# An antibody Fv against a Trichosporonaceae oxidoreductase-like domain

The starting design was an antibody Fv set against a largely helical surface of an oxidoreductase-like domain-containing protein from Trichosporonaceae. Both antibody chains are numbered sequentially.

Target sequence, possibly a single domain: MTNLPPVDEDHARDWIFEYSEAKRMAPYRANVILEKALLDTQPAPPDEDECCGSSCCPCVLDLWREEVAVWKAVRDGTSVETLAARKNFKS

Starting design: VH: QVQLVQSGAEVKKPGASVKVSCKASGYTSKYPYMHWVRQAPGQGLEWMGTISTYSGIANYAQKFQGRVSMTRDTSTSTVYMELSSLRYEDTAVYYCARPYFGLYDDDGNPVINALDYWGQGTLVTVSS VL: QSVLTQPASVSGSPGQSITISCTGTSSDILAYGVVSWYQQHPGKAPKLMIYEDSKRASGVSSRFSGSKSGNTASLTISGLQAEDEADYYCFSEFSLDYAVFGGGTKLTVL

The heavy-chain H1 and H2 loops covered the target's D14, F17 and E21, while H3 reached across to N31 and L34. The light chain met the target's R24, P27, Y28, C56 and C57. All structures and binding effects here came from computer prediction, with none measured in a laboratory. Each step mutated the best design so far, called the template.

## Step 1: light-chain G33V

G33, in L1, had no lasting contact with the target. The prediction marked G33V as an upgrade to binding, and it was carried forward. Valine made no lasting contact either, though light-chain L96 gained the target's E21 and heavy-chain Y33 lost its P27. Replacing a flexible glycine may have steadied the loop.

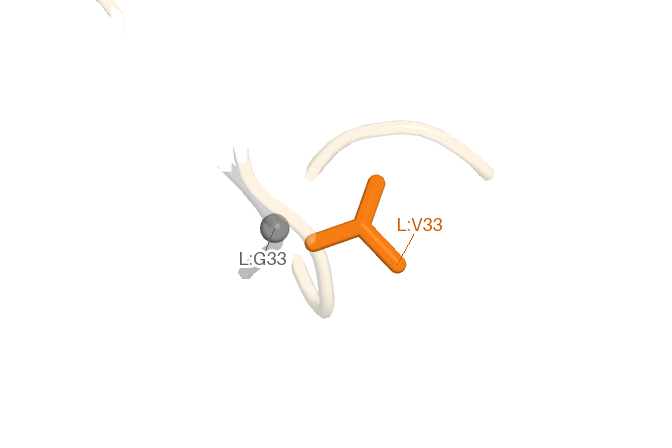
Light-chain G33V, with the old side chain gray and the new one orange; target residues, blue in these close-ups, are too distant to appear. Each close-up shows one of several predicted models, with close polar atoms joined by dashes; some don't hold up in repeat predictions, and the text doesn't count them.

## Step 2: heavy-chain Y54L

Y54, in H2, rested against the target's F17. With leucine swapped in, the Fv was predicted to be a much weaker binder. It could not be placed reliably on the target. Leucine has neither an aromatic ring nor a polar tip, and the loss of either may have mattered.

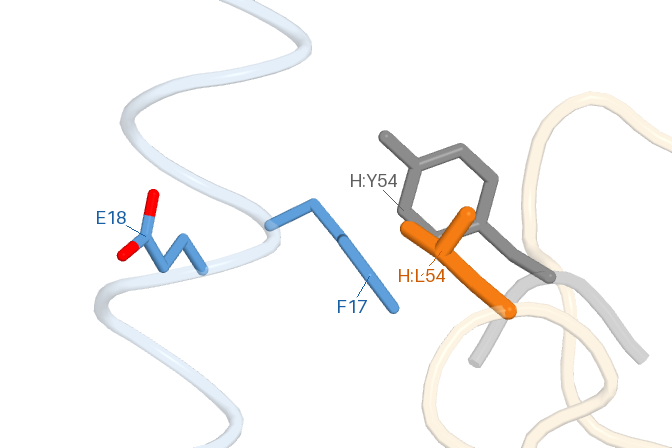
Heavy-chain Y54L beside the target's F17 and E18.

## Step 3: heavy-chain Y33N

Y33, in H1, lay against the target's F17 and hydrogen-bonded to its E21. Once it became asparagine, the expected grip was far looser than the template's. No dependable pose emerged. Asparagine was probably too short to cover the ring and reach the carboxylate as tyrosine had.

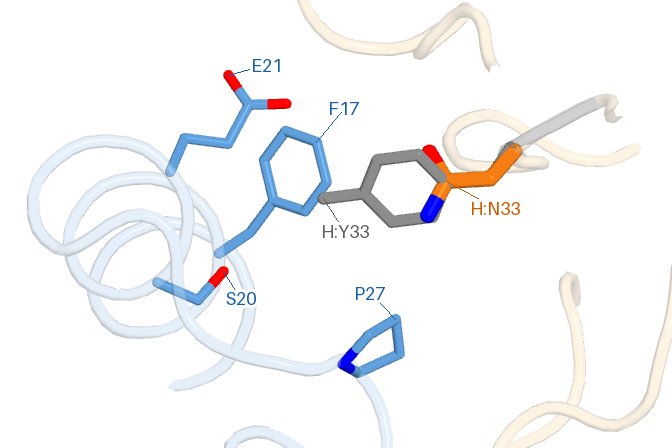
Heavy-chain Y33N laid onto the template's pose, with the target's F17, S20, E21 and P27.

## Step 4: heavy-chain Y54R and light-chain I29F

Heavy-chain Y54 contacted the target's F17, while light-chain I29 had no regular target partner. Predicted binding increased, and the pair entered the template.

R54 kept the F17 contact and formed a salt bridge with the target's D14, which heavy-chain K30 and Y31 released. F29 stayed off the target, but nearby light-chain Y32 picked up the target's R29 and L63. Arginine plausibly suited a ring flanked by an acid, offering both a packing surface and a positive charge, though the gain could not be assigned to either mutation alone.

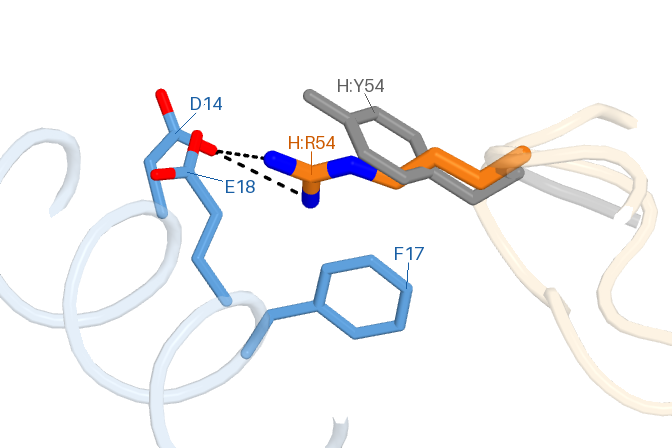
Heavy-chain Y54R with the target's D14, F17 and E18.

## Step 5: heavy-chain R54L

R54 now touched the target's F17 and paired with its D14. R54L counted as a predicted downgrade, so arginine stayed. Leucine still reached F17, but the salt bridge vanished and the Fv sat differently. This suggested that greasy contact alone was not enough here.

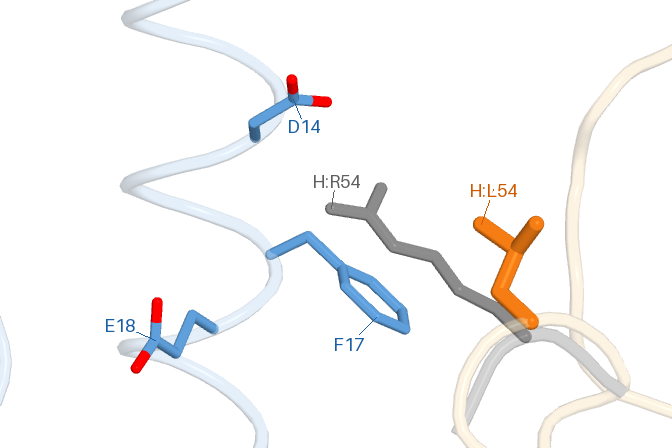
Heavy-chain R54L near the target's D14, F17 and E18.

## Step 6: heavy-chain N113R and light-chain A31L

Heavy-chain N113, in H3, hydrogen-bonded to the target's N31; light-chain A31 made no consistent contact. Swapping in both left a far weaker binder in the model, with no trustworthy placement. Arginine may have crowded a site that fitted a small amide, but the leucine could also have been responsible.

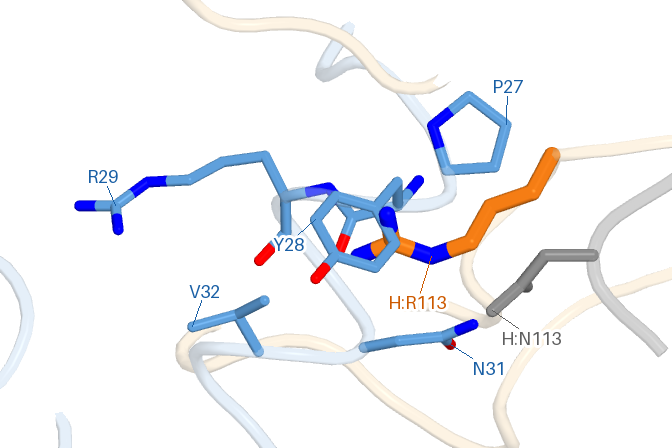
Heavy-chain N113R laid onto the template's pose, among the target's P27, Y28, R29, N31 and V32.

## Step 7: light-chain V34F

V34, in L1, sat against the target's Y28. With V34F made, the Fv was expected to hold the target much more loosely, and its position became uncertain. Aromatic rings can stack well, but there was probably too little room for one here.

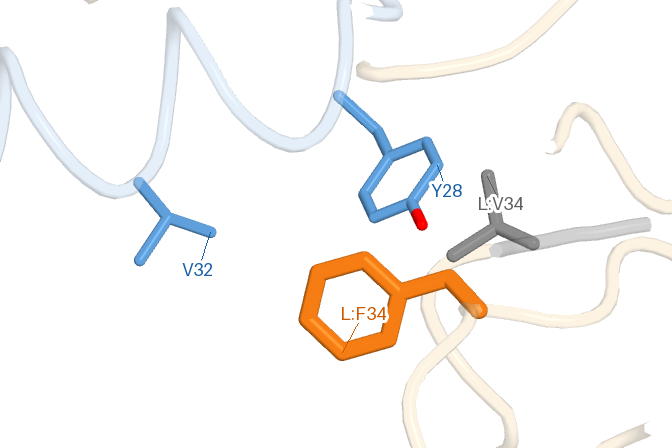
Light-chain V34F next to the target's Y28 and V32.

## Step 8: light-chain D97W

D97, in L3, lay against the target's R24 and formed a salt bridge with it. Computed binding fell sharply with D97W. Tryptophan still touched R24 and hydrogen-bonded to the target's M25 backbone, but the salt bridge disappeared, as did the bond from heavy-chain Y33 to the target's E21. Added bulk or lost charge could have explained the drop.

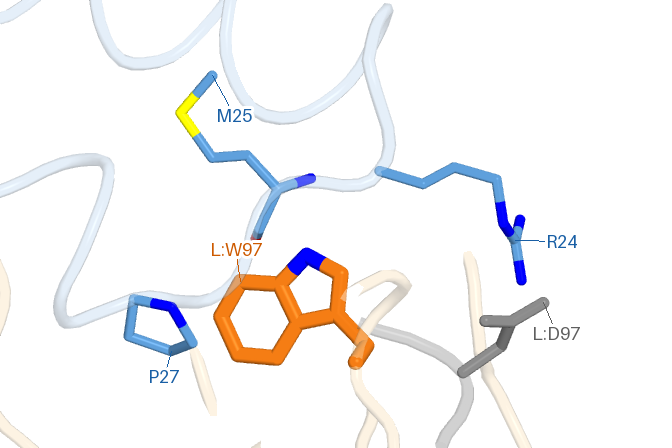
Light-chain D97W with the target's R24, M25 and P27.

## Step 9: light-chain F94Y

F94, in L3, only grazed the target's A26. F94Y was a neutral mutation for predicted binding and was not kept. Tyrosine grazed A26 too, and heavy-chain Y33 regained the target's P27. The added hydroxyl apparently found no useful partner.

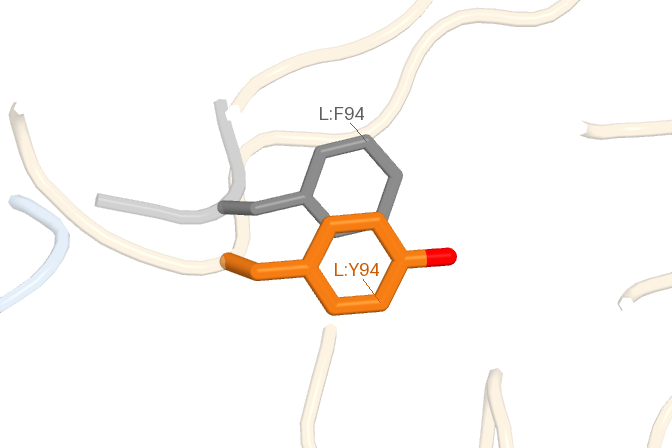
Light-chain F94Y, with no target residue near enough to draw.

## Step 10: light-chain D97S

The template still had D97 paired with the target's R24. With serine swapped in, the Fv was predicted to bind about as well, and aspartate was retained. Serine only brushed R24, so the salt bridge appeared dispensable. That made bulk the likelier problem with tryptophan.

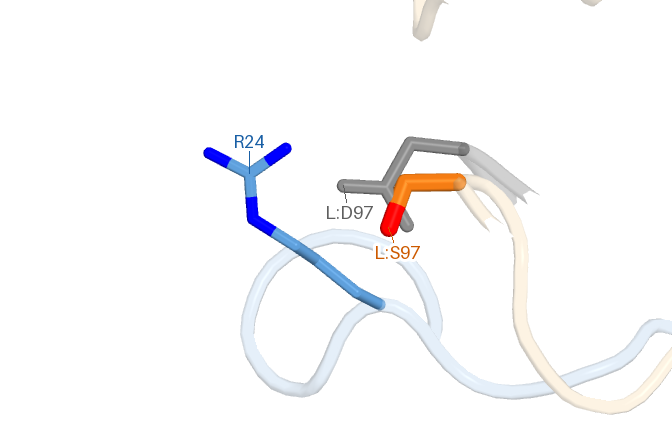
Light-chain D97S beside the target's R24.

## Step 11: heavy-chain R54V and G102A

R54 engaged the target's D14 and F17, while the backbone of G102, in H3, hydrogen-bonded to the target's N31. Once both were mutated, the modelled grip loosened. Valine kept F17 but lost D14, and alanine merely skimmed N31. Either lost polar interaction could have contributed, and the first echoed R54L.

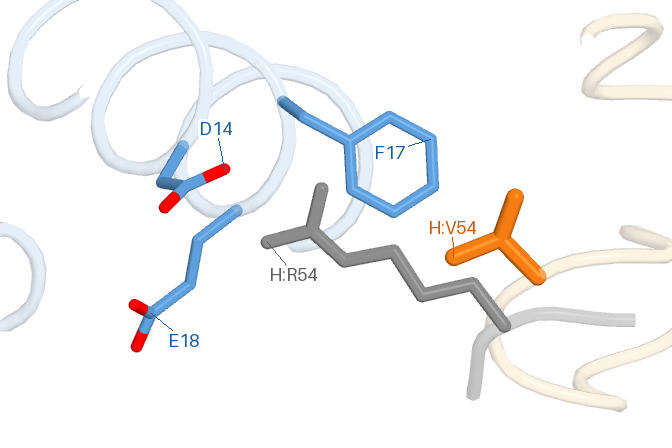
Heavy-chain R54V with the target's D14, F17 and E18.

## Step 12: heavy-chain I57H

I57, in H2, had marginal contact with the target's E21. I57H brought no real change in predicted binding, so the template stood. Histidine stayed just as marginal, probably too peripheral to exploit the acid.

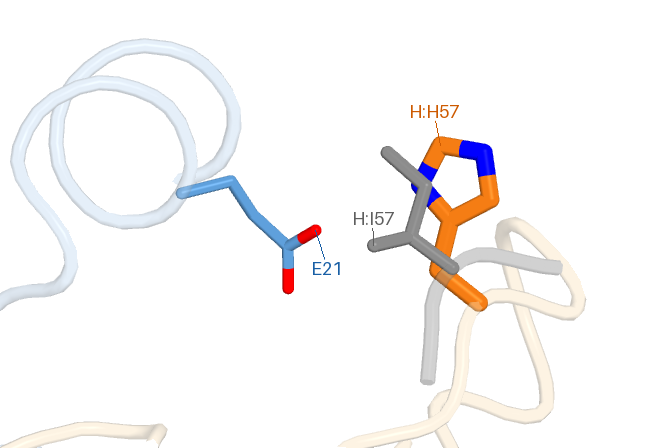
Heavy-chain I57H near the target's E21.

## Step 13: heavy-chain G102K and light-chain L96Y

Heavy-chain G102 bonded to the target's N31. Light-chain L96 touched the target's E21, R24 and P27 and shared a backbone hydrogen bond with R24. The pair amounted to a large predicted downgrade.

The Fv moved, lysine only brushed the target's E35, and tyrosine lost P27 and the backbone bond. Heavy-chain Y33 and S55 let go of E21, and heavy-chain N59 of R24; a new salt bridge from heavy-chain K30 to the target's E9 did not compensate. Either larger side chain may have pushed the interface out of register.

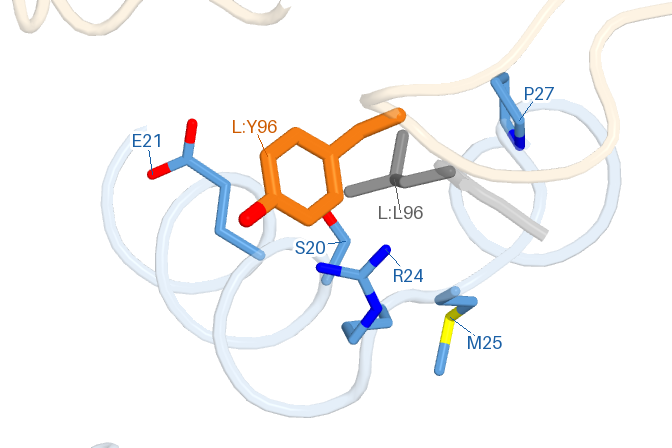
Light-chain L96Y among the target's S20, E21, R24, M25 and P27.

## Step 14: light-chain L30M

L30, in L1, lightly touched the target's C57 and P58. Swapping in methionine left predicted binding near the template's, and leucine remained. Methionine made no lasting contact, and heavy-chain N59 lost its bond to the target's R24, suggesting that neither interaction contributed much.

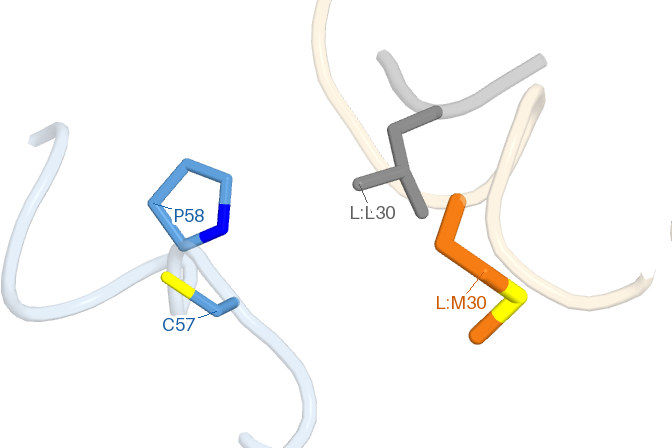
Light-chain L30M beside the target's C57 and P58.

## Step 15: heavy-chain P99S

P99, at the base of H3, had no persistent target contact. With P99S made, the Fv was expected to grip more tightly, and this became the template. Serine also stayed off the target. However, heavy-chain Y31 regained the target's R13 and hydrogen-bonded to both the side chain and backbone of its D14, while heavy-chain P32 left F17. Removing proline's backbone constraint may have let the neighbouring H1 loop settle.

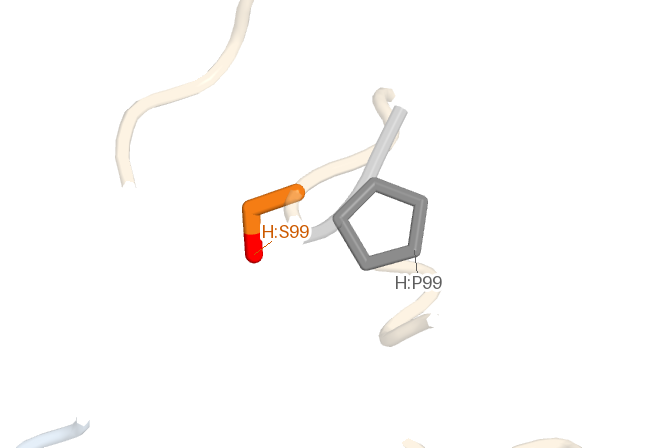
Heavy-chain P99S, with no target residue close enough to show.

## Step 16: light-chain S95Y

S95, in L3, skirted the target's R24, M25 and A26. Predicted binding decreased steeply with S95Y, so serine stayed. Tyrosine reached the target's R29, P58 and L63, but the Fv was repositioned. Despite some other new contacts, heavy-chain Y33 lost the target's F17 and heavy-chain R54 lost its D14. Accommodating the ring probably pulled the heavy chain out of place.

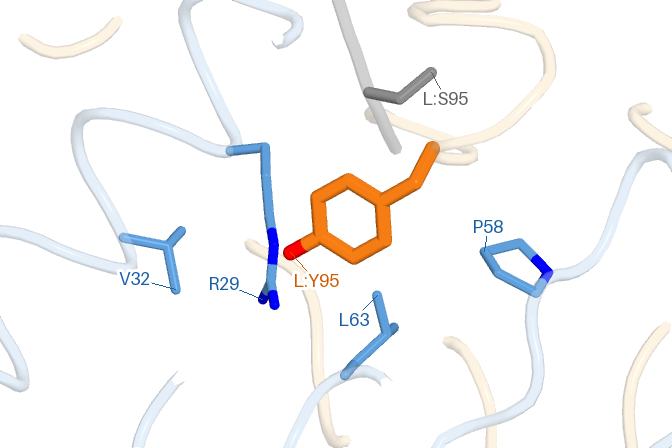
Light-chain S95Y with the template laid onto the new pose, near the target's R29, V32, P58 and L63.

## The final design

The best design came from step 15 and carried heavy-chain Y54R and P99S with light-chain I29F and G33V. Its interface was modelled confidently, and its predicted binding was far better than at the start.

Final sequence: VH: QVQLVQSGAEVKKPGASVKVSCKASGYTSKYPYMHWVRQAPGQGLEWMGTISTRSGIANYAQKFQGRVSMTRDTSTSTVYMELSSLRYEDTAVYYCARSYFGLYDDDGNPVINALDYWGQGTLVTVSS VL: QSVLTQPASVSGSPGQSITISCTGTSSDFLAYVVVSWYQQHPGKAPKLMIYEDSKRASGVSSRFSGSKSGNTASLTISGLQAEDEADYYCFSEFSLDYAVFGGGTKLTVL

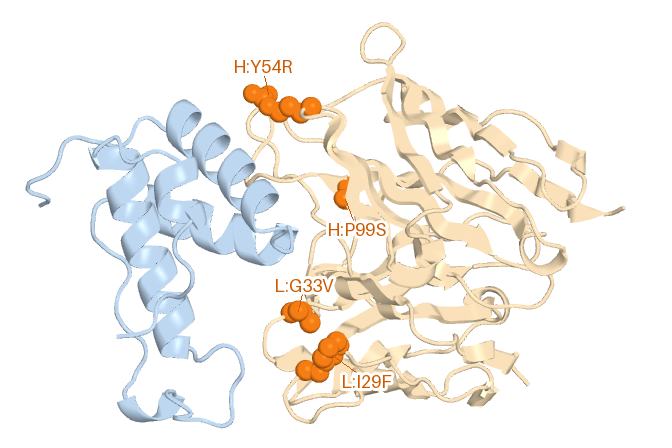
The final complex, with the target pale blue, the Fv pale orange and the mutated side chains as orange spheres.

## What this target wanted from a binder

The predictions favored covering the target's F17 while satisfying the acids beside it. Heavy-chain Y31, Y33, R54, S55 and F101 surrounded the ring, with Y31 and R54 engaging D14 and S55 bonding to E21. Position 33 preferred tyrosine to asparagine, and position 54 did better with arginine than with a purely aliphatic side chain. Heavy-chain G102 offered its backbone to the target's N31, while F101 and L103 gave hydrophobic cover to its L34.

On the light chain, the predictions favored modest size: V34 against the target's Y28, L96 against its E21 and R24, serine at 95, and aspartate or serine at 97. Light-chain Y32 covered the target's P58 and L63.

The clearest thing to avoid was a large aromatic at light-chain 34, 95 or 97. Replacing heavy-chain G102 or N113, or light-chain L96, also looked risky, though these were tested only in pairs. Loop positions off the contact surface were worth exploring, since light-chain G33V and heavy-chain P99S each improved predicted binding without any lasting target contact of their own.